Engineer: The surface this nanobody covers is a patch of helices and connecting loops on recombination protein NinG from Vibrionaceae.

The target sequence is: MRNMKRSYRLEKAQAQFNRFIRLRDAGKPCISCERYIELSQLDAGHYRSIGAAPELRFNEDNCHGQCRECNGFKSANKTEYRGSLIDKIGLKRVEEIEQHHPPANWSIEDIYQIEKEYKAKSDVMESRWEQYYESA

The starting nanobody is: EVQLQESGGGLVQAGGSLRLSCAASGRTSSIKSVGWFRQAPGKEREFVAEIIGPEGITYYADSVKGRFTISRDNAKNTVYLQMNSLKPEDTAVYYCAALVSLLSTKRYWGQGTQVTVSS

The two are predicted to dock like this:
């Protein structure tokens, strides 16, 4: 491990987490506008933003495929996000995301392990792509 | 590192059919998806259809759903766009584009093939 800066580690871990979300949600509609979006424009959009809830930035229930327009657009799309999210994961899990969470205190090593975890999950998912998309 | 070449464009009457091909060469094993896009004169390039992953999940823009079919022949490293029930508004330059990494939004683009639908 040659670069130990926390922000650099978070960036790398976030990239692999976002890759996982984009793989999981590829071929599914944008969580906010419900349009099908070509894959290069499908972002990993956080329901509770990284700024507002940094402890949830690697929470899989808090992050879904979202078109770049909706992801960068006004908070009005958050209402549409919530509705679709309830339909997708159920009200109970949405309410769990919305509750107060203690601050995450990830060490640099914790963040590196998160990066490795999501790289591995993404690699496995790419090898099994059919089982995630054939049920449509 | 990935090169794409479209073919199969041409002039066709409304209600007709046309099949476009997108042949890939280079590091084709890195391709995660291939999409078809089109651009009419004076308009922005728009998404048409995409085929994703090794198992070939497909999806389409609303304007072409039910009329166009994207498919893939992995042995030939070629993706096809079957266009049926063509309309004058389908007239455009059609491009195929590959995505090789889900860490990035960059696509590798072909040079395009003209499709003209006469009424």
């Amino acid at each position: 491990m040659r670069n130990m800066k926390r922000s650099y580690r978070l960036e790398k871990a976030q990239a692999q987490f976002n890759r996982f979300i984009r793989l999981r949600d590829a071929g599914k509609p944008c969580i906010s506008c419900e349009r099908y979006i070509e894959l290069s424009q499908l972002d990993a959009g956080h329901y509770r933003s990284i700024g507002a809830a940094p402890e949830l930035r690697f929470n899989e229930d808090n992050c879904h495929g979202q078109c770049r327009e909706c992801n960068g657009f006004k908070s009005a799309n958050k209402t549409e996000y919530r509705g679709s999210l309830i339909d997708k994961i159920g009200l109970k899990r949405v309410e769990e995301i919305e509750q107060h969470h203690p601050p995450a205190n990830w060490s640099i090593e914790d963040i590196y392990q998160i990066e490795k975890e999501y790289k591995a999950k993404s690699d496995v998912m790419e090898s099994r792509w059919e089982q995630y998309y054939e049920s449509a | 590192e990935v090169q794409l070449q479209e073919s199969g464009g041409g002039l066709v009457q409304a209600g007709g059919s046309l099949r476009l091909s997108c042949a890939a060469s280079g590091r084709t094993s890195s391709i995660k998806s291939v999409g078809w896009f089109r651009q009419a004169p004076g308009k922005e390039r728009e998404f048409v259809a995409e085929i994703i992953g090794p198992e070939g999940i497909t999806y389409y823009a609303d304007s072409v759903k039910g009329r166009f079919t994207i498919s893939r022949d992995n042995a030939k490293n070629t993706v096809y766009l079957q266009m049926n029930s063509l309309k004058p508004e389908d007239t455009a330059v059609y491009y195929c584009a590959a995505l090789v990494s889900l860490l990035s939004t960059k696509r590798y683009w072909g040079q395009g093939t003209q499709v003209t639908v006469s009424s």

What does that surface offer?

Analyst: It mixes hydrophobic residues, such as L23, L39 and W129, with charged ones, such as R22, E38 and E126. Numbering runs sequentially along each chain, without an antibody scheme. Nothing here is measured: the structures and binding effects are all computed predictions.

Engineer: In the binder's CDR3 loop, L102 rests against target L23 and L39, and its backbone hydrogen bonds to R22. Does L to T at position 102 make the binder stick better?

Analyst: No, predicted binding is worse, with no reliable pose. Threonine is shorter and more polar, so it probably covers the two target leucines poorly. L102 stays.

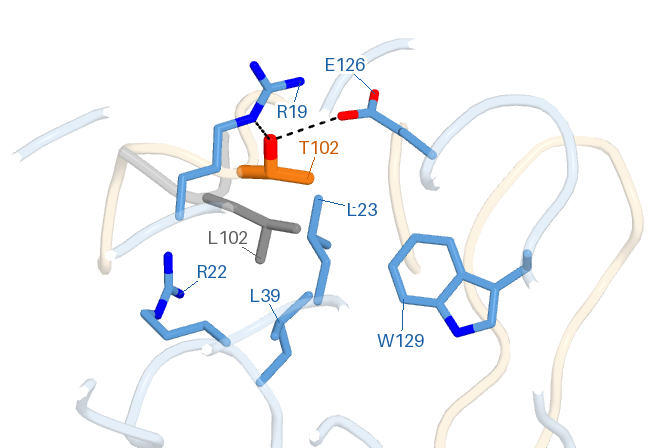
L to T at position 102, with the old side chain gray, the new one orange, and target residues including R22, L23 and L39 blue. Each close-up shows one of several predicted models, with close polar atoms joined by dashes; some don't hold up in repeat predictions, and the text doesn't count them.

Engineer: Binder G53 in CDR2 grazes target W129, while R107 in CDR3 forms a salt bridge with target E38 and a hydrogen bond with S40. What is the expected effect of G to I at position 53 together with R to M at position 107?

Analyst: The pair is expected to diminish binding and is dropped. No dependable pose emerges. Methionine cannot form the salt bridge, and isoleucine may crowd the loop, but their effects cannot be separated.

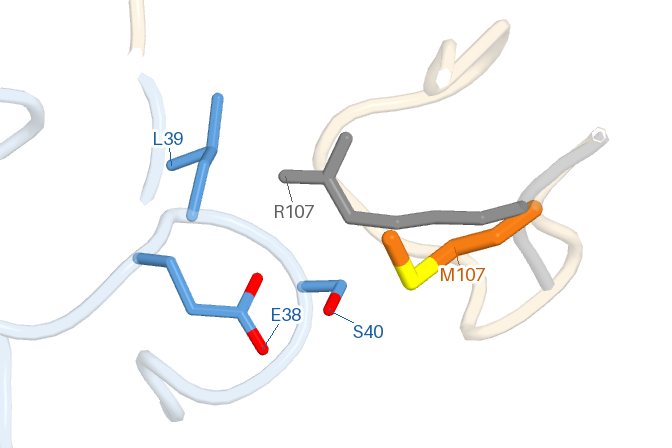
R to M at position 107, laid onto the earlier pose beside target E38, L39 and S40.

Engineer: In CDR2, I57 has no lasting contact, while Y59 lies against target G27, Y36, I37 and E38 and hydrogen bonds to the backbone of I37 and L39. What is the expected affinity change for I to T at position 57 with Y to Q at position 59?

Analyst: A large predicted increase, making this the best design so far. T57 also lacks a steady partner. Q59 hydrogen bonds to the backbone of target G27 and touches Y36, and binder T105 gains contact with target R68. A smaller residue at 59 may suit these target loops, though this design alone cannot assign credit. Both substitutions carry forward.

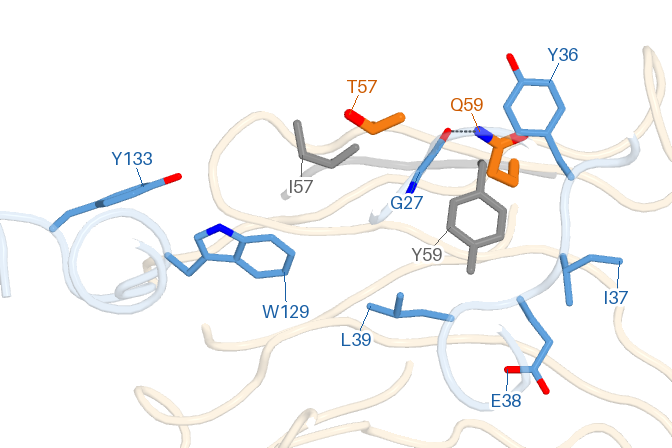
I to T at position 57 and Y to Q at position 59, with target G27, Y36, I37, E38 and L39.

Engineer: Binder L102 now sits against target R22, L23 and L39, keeping its backbone bond to R22. With L to Y at position 102, does the binder hold on as well as before?

Analyst: No, it is predicted to hold far less well, and its placement is uncertain. Since both threonine and tyrosine lose ground, the site probably suits a medium-sized nonpolar side chain. Leucine remains.

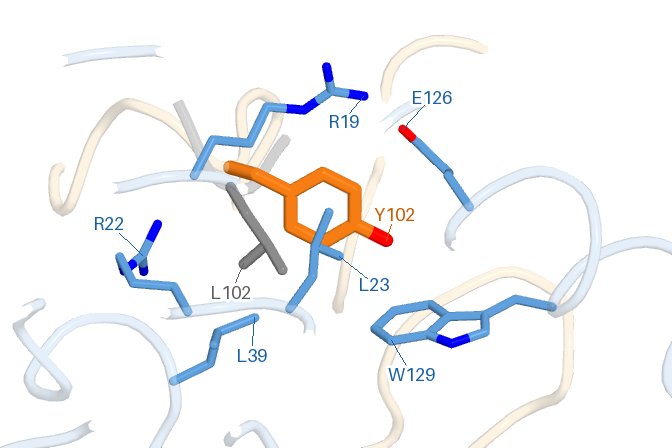
L to Y at position 102, among target R22, L23, L39 and E126.

Engineer: Binder R107 still pairs with target E38 and S40. Would R to Y at position 107 disrupt binding?

Analyst: Yes, modelled binding is badly disrupted, so arginine stays. Tyrosine touches S40 but makes neither the salt bridge nor the hydrogen bond. Binder F37 also loses target E38, and binder S104 its bond to R22. New contacts elsewhere, with target G27, E130 and Y132, apparently cannot make up for the lost charge pairing.

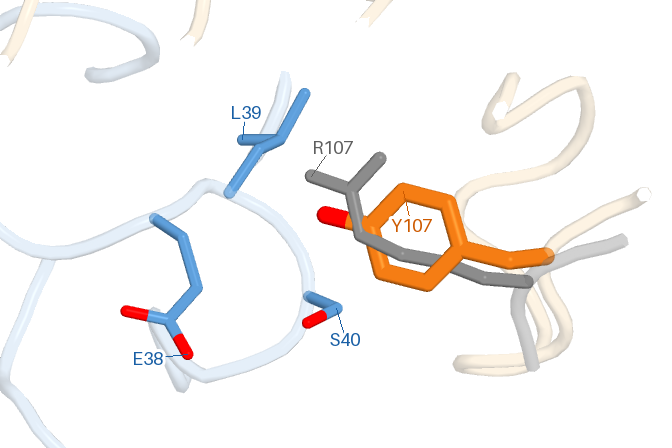
R to Y at position 107, beside target E38, L39 and S40.

Engineer: Binder Q59 bonds to the backbone of target G27 and touches Y36. What happens to binding with Q to Y at position 59?

Analyst: Predicted binding decreases sharply, without a trustworthy pose, and Q59 is kept. This design restores tyrosine while retaining T57, which suggests that the earlier gain depends on replacing the ring, despite its extensive starting contacts.

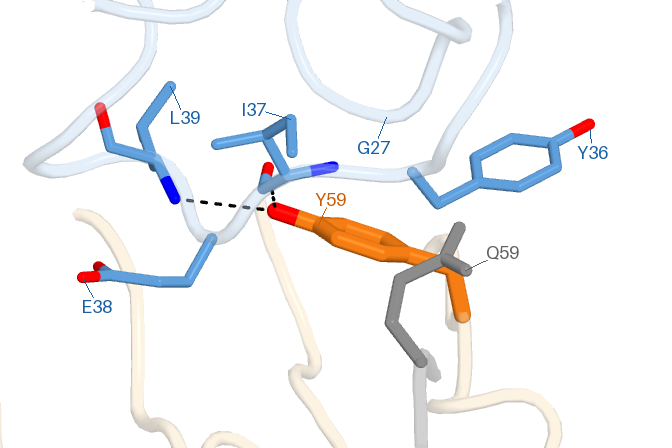
Q to Y at position 59, near target G27, Y36, I37, E38 and L39.

Engineer: Starting from that same glutamine against target G27 and Y36, does Q to I at position 59 make the binder stick better?

Analyst: Yes, it improves predicted binding and becomes the best design so far. I59 touches both residues without the hydrogen bond. Binder K32 gains a salt bridge to target E130, P54 meets target Y132, and R72 bonds to target Y133, while T105 leaves target R68. Compact nonpolar packing seems to serve position 59 better than an amide or a large ring.

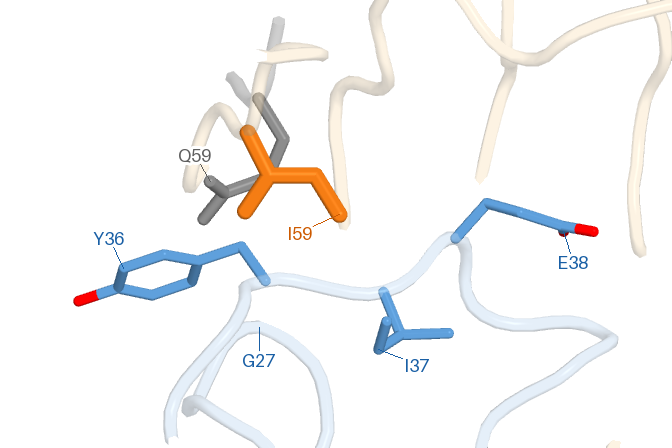
Q to I at position 59, with target G27, Y36, I37 and E38.

Engineer: L103 in CDR3 leans on A15 and R19 in a target helix. What is the expected effect of L to P at position 103?

Analyst: It is expected to diminish binding greatly, and no convincing pose appears. Proline has less reach and restricts the backbone, either of which could unseat the loop. Leucine is retained.

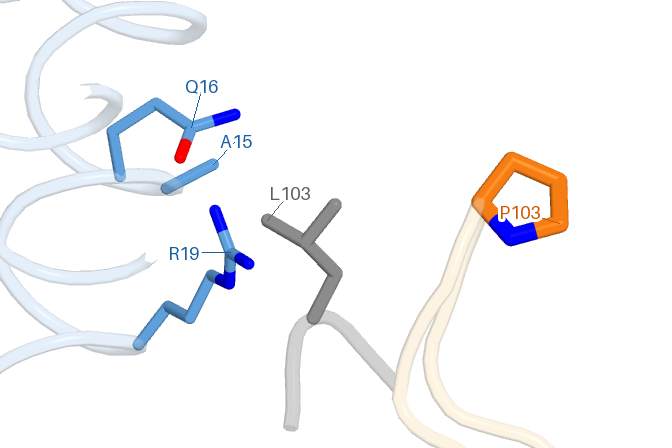
L to P at position 103, laid onto the earlier pose by target A15, Q16 and R19.

Engineer: T28 in CDR1 only brushes target Y133. What is the expected affinity change for T to M at position 28?

Analyst: None to speak of in the prediction, so threonine stays. Methionine also just skims Y133, suggesting a peripheral position in this pose. Binder K32 loses its bridge to target E130 and R107 its bond to target S40, at no evident net cost.

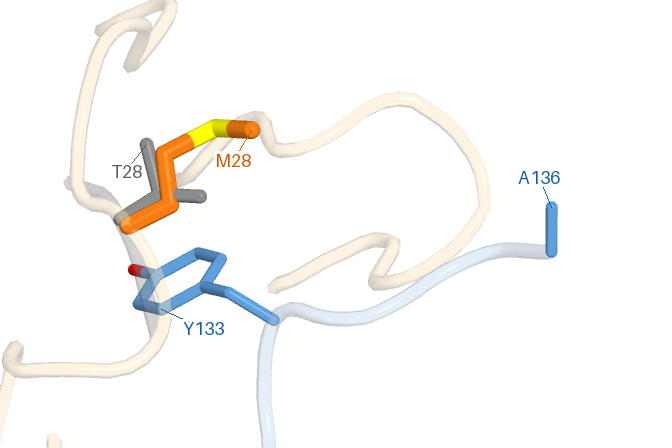
T to M at position 28, near target Y133 and A136.

Engineer: K32 in CDR1 touches target E126 and W129 and forms that bridge with E130. With K to Y at position 32, does the binder still hold on as well?

Analyst: Yes, and it is predicted to hold even better, giving the best design so far. Y32 settles against target L23, L39 and E126, and the pose shifts. Binder I52 trades target W129 for L39, and the L102 backbone bonds to target E126, while binder I31 and P54 lose target Y133 and Y132, respectively. Covering the leucines with a ring plausibly outweighs the salt bridge, though the shift may contribute.

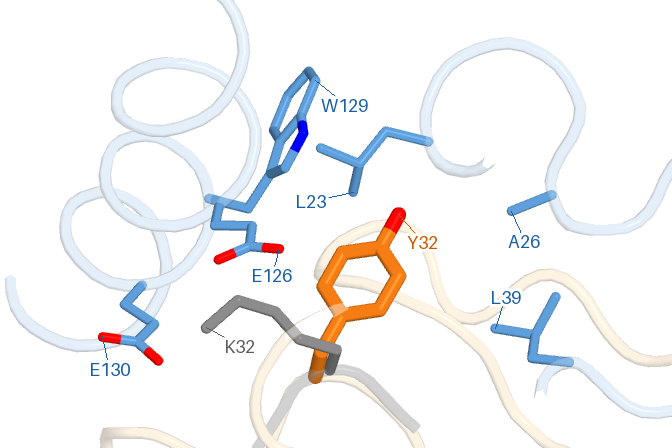
K to Y at position 32, among target L23, L39, E126, W129 and E130.

Engineer: E50 in CDR2 touches target L39 and hydrogen bonds to its backbone, close to the like charge of target E38. Would E to S at position 50 disrupt binding?

Analyst: Yes, predicted binding is severely disrupted, with no settled pose. Serine removes the possible repulsion but is probably too short to reach the L39 backbone. E50 stays.

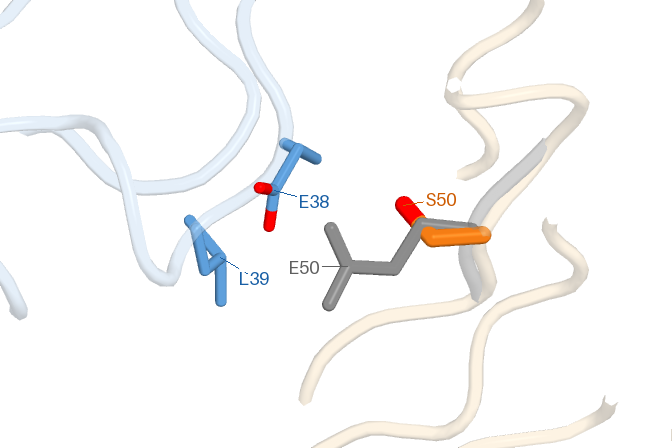
E to S at position 50, laid onto the earlier pose beside target E38 and L39.

Engineer: I52 in CDR2 now contacts only target L39. What happens with I to Y at position 52?

Analyst: Computed binding increases, and this becomes the best design so far. Y52 lies against target A26 and L39 and hydrogen bonds to the backbone of A26 and G27. It probably helps by combining a packing surface with a hydroxyl that reaches the loop. Binder A24 and T28 also meet target W129, and S29 bonds backbone to backbone with target E130. Binder I59 gives up target Y36, and L102 gives up target L39.

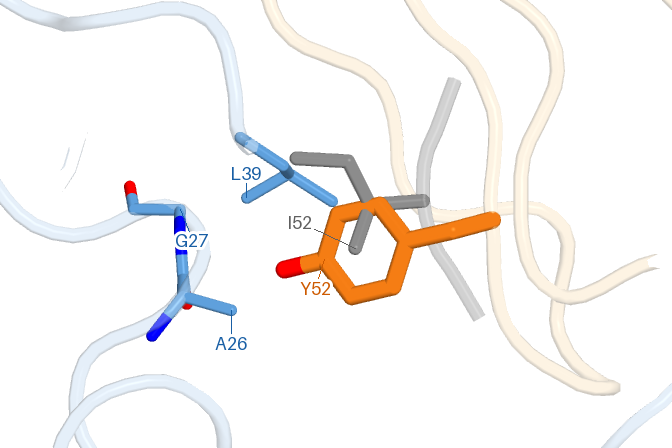
I to Y at position 52, with target A26, G27 and L39.

Engineer: I31 in CDR1 now nestles against target W129, and their backbones share a hydrogen bond. Does I to M at position 31 make the binder stick better?

Analyst: No, predicted binding is much worse, and the pose is unreliable. Longer, flexible methionine may fit the tryptophan less snugly than branched isoleucine, which stays.

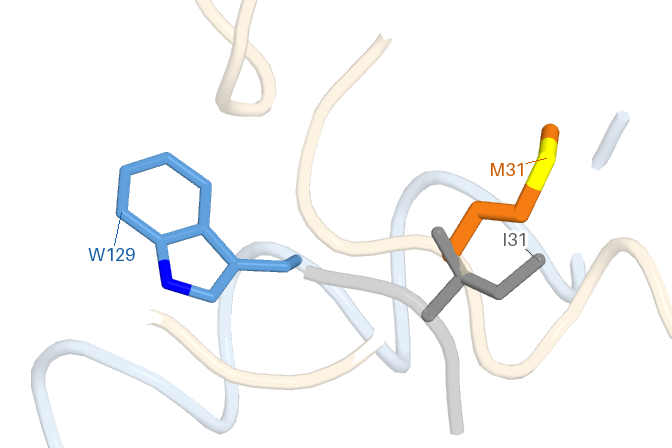
I to M at position 31, beside target W129.

Engineer: Binder R107 again has its salt bridge to target E38 and hydrogen bond to S40. What is the expected effect of R to N at position 107?

Analyst: It is expected to diminish binding greatly, leaving no clear pose. Asparagine is polar but short and neutral. As with the other replacements here, the missing charge and reach are the likely problem. Arginine remains.

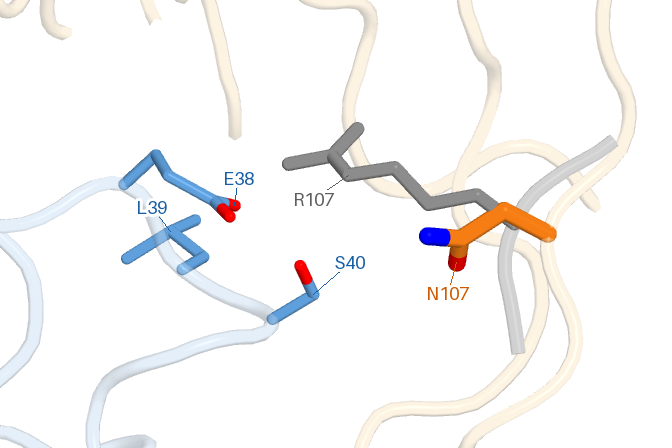
R to N at position 107, laid onto the earlier pose near target E38, L39 and S40.

Engineer: Binder L103 still rests on target A15 and R19. What is the expected affinity change for L to E at position 103?

Analyst: A large predicted decrease, so leucine stays. Glutamate hydrogen bonds to target Q16 and touches R19, but leaves A15. The contacts of binder A24, T28 and S29 with target W129 and E130 vanish too. This spot seems to favor nonpolar packing despite the nearby arginine.

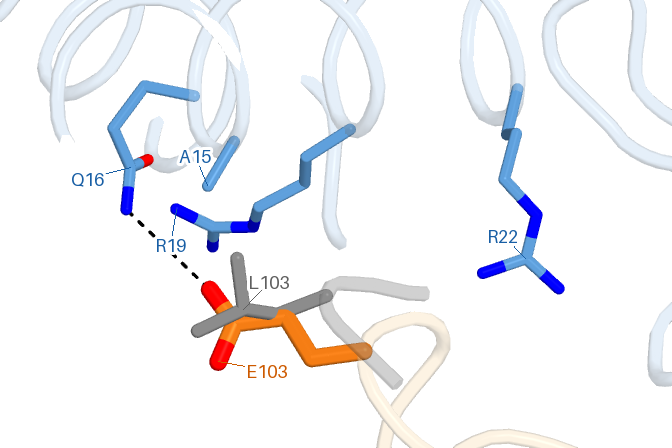
L to E at position 103, with target A15, Q16, R19 and R22.

Engineer: Binder I31 has its side-chain contact and backbone bond with target W129. With I to L at position 31, does the binder hold on as well as before?

Analyst: No, it is predicted to hold far less well, with no secure placement. Leucine and methionine are both hydrophobic, so isoleucine's branching next to the backbone may be what matters. I31 is kept.

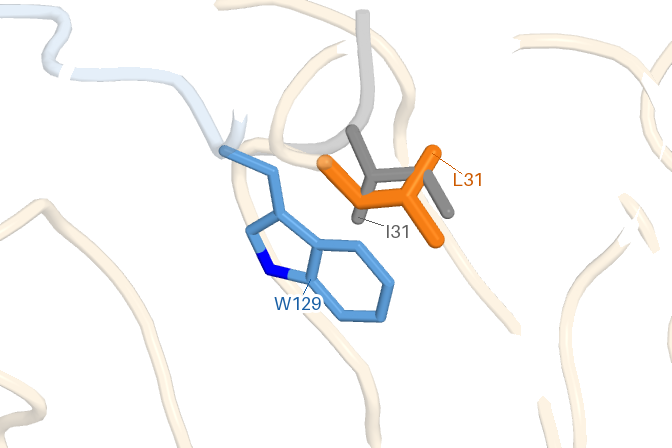
I to L at position 31, laid onto the earlier pose beside target W129.

Engineer: Which design is best overall?

Analyst: The one combining K to Y at position 32, I to Y at position 52, I to T at position 57 and Y to I at position 59. It has a confidently modelled interface and is predicted to bind far better than the start.

Its sequence is: EVQLQESGGGLVQAGGSLRLSCAASGRTSSIYSVGWFRQAPGKEREFVAEIYGPEGTTIYADSVKGRFTISRDNAKNTVYLQMNSLKPEDTAVYYCAALVSLLSTKRYWGQGTQVTVSS

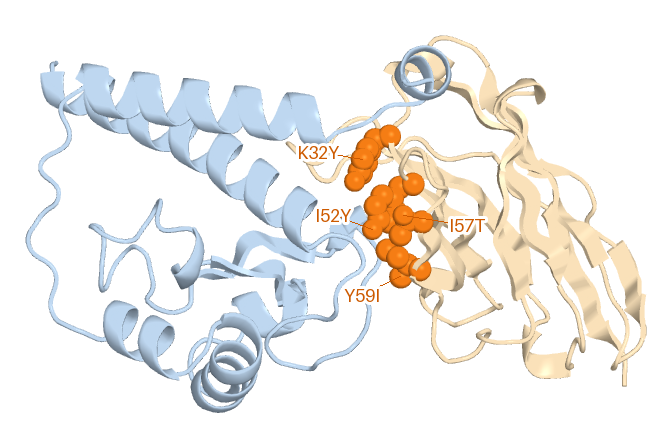
The whole final complex, with the target pale blue, the binder pale orange, and side chains that differ from the start as orange spheres.

Engineer: What does this target want from a binder?

Analyst: The predictions favor covering target L23, A26, G27 and L39 with tyrosines at binder positions 32 and 52 and a compact isoleucine at 59. They favor leucine at 102 against target R22 and L23, leucine at 103 against A15 and R19, and isoleucine at 31 against target W129, which CDR1 and framework residues surround. The preferred polar anchors are binder R107, pairing with target E38, and binder E50, reaching the backbone of target L39. T57 has no demonstrated benefit of its own.

They disfavor tyrosine at 59, threonine or tyrosine at 102, proline or glutamate at 103, a neutral residue at 107, and shortening 50 to serine. At 31, even similar hydrophobic side chains are predicted to weaken binding greatly.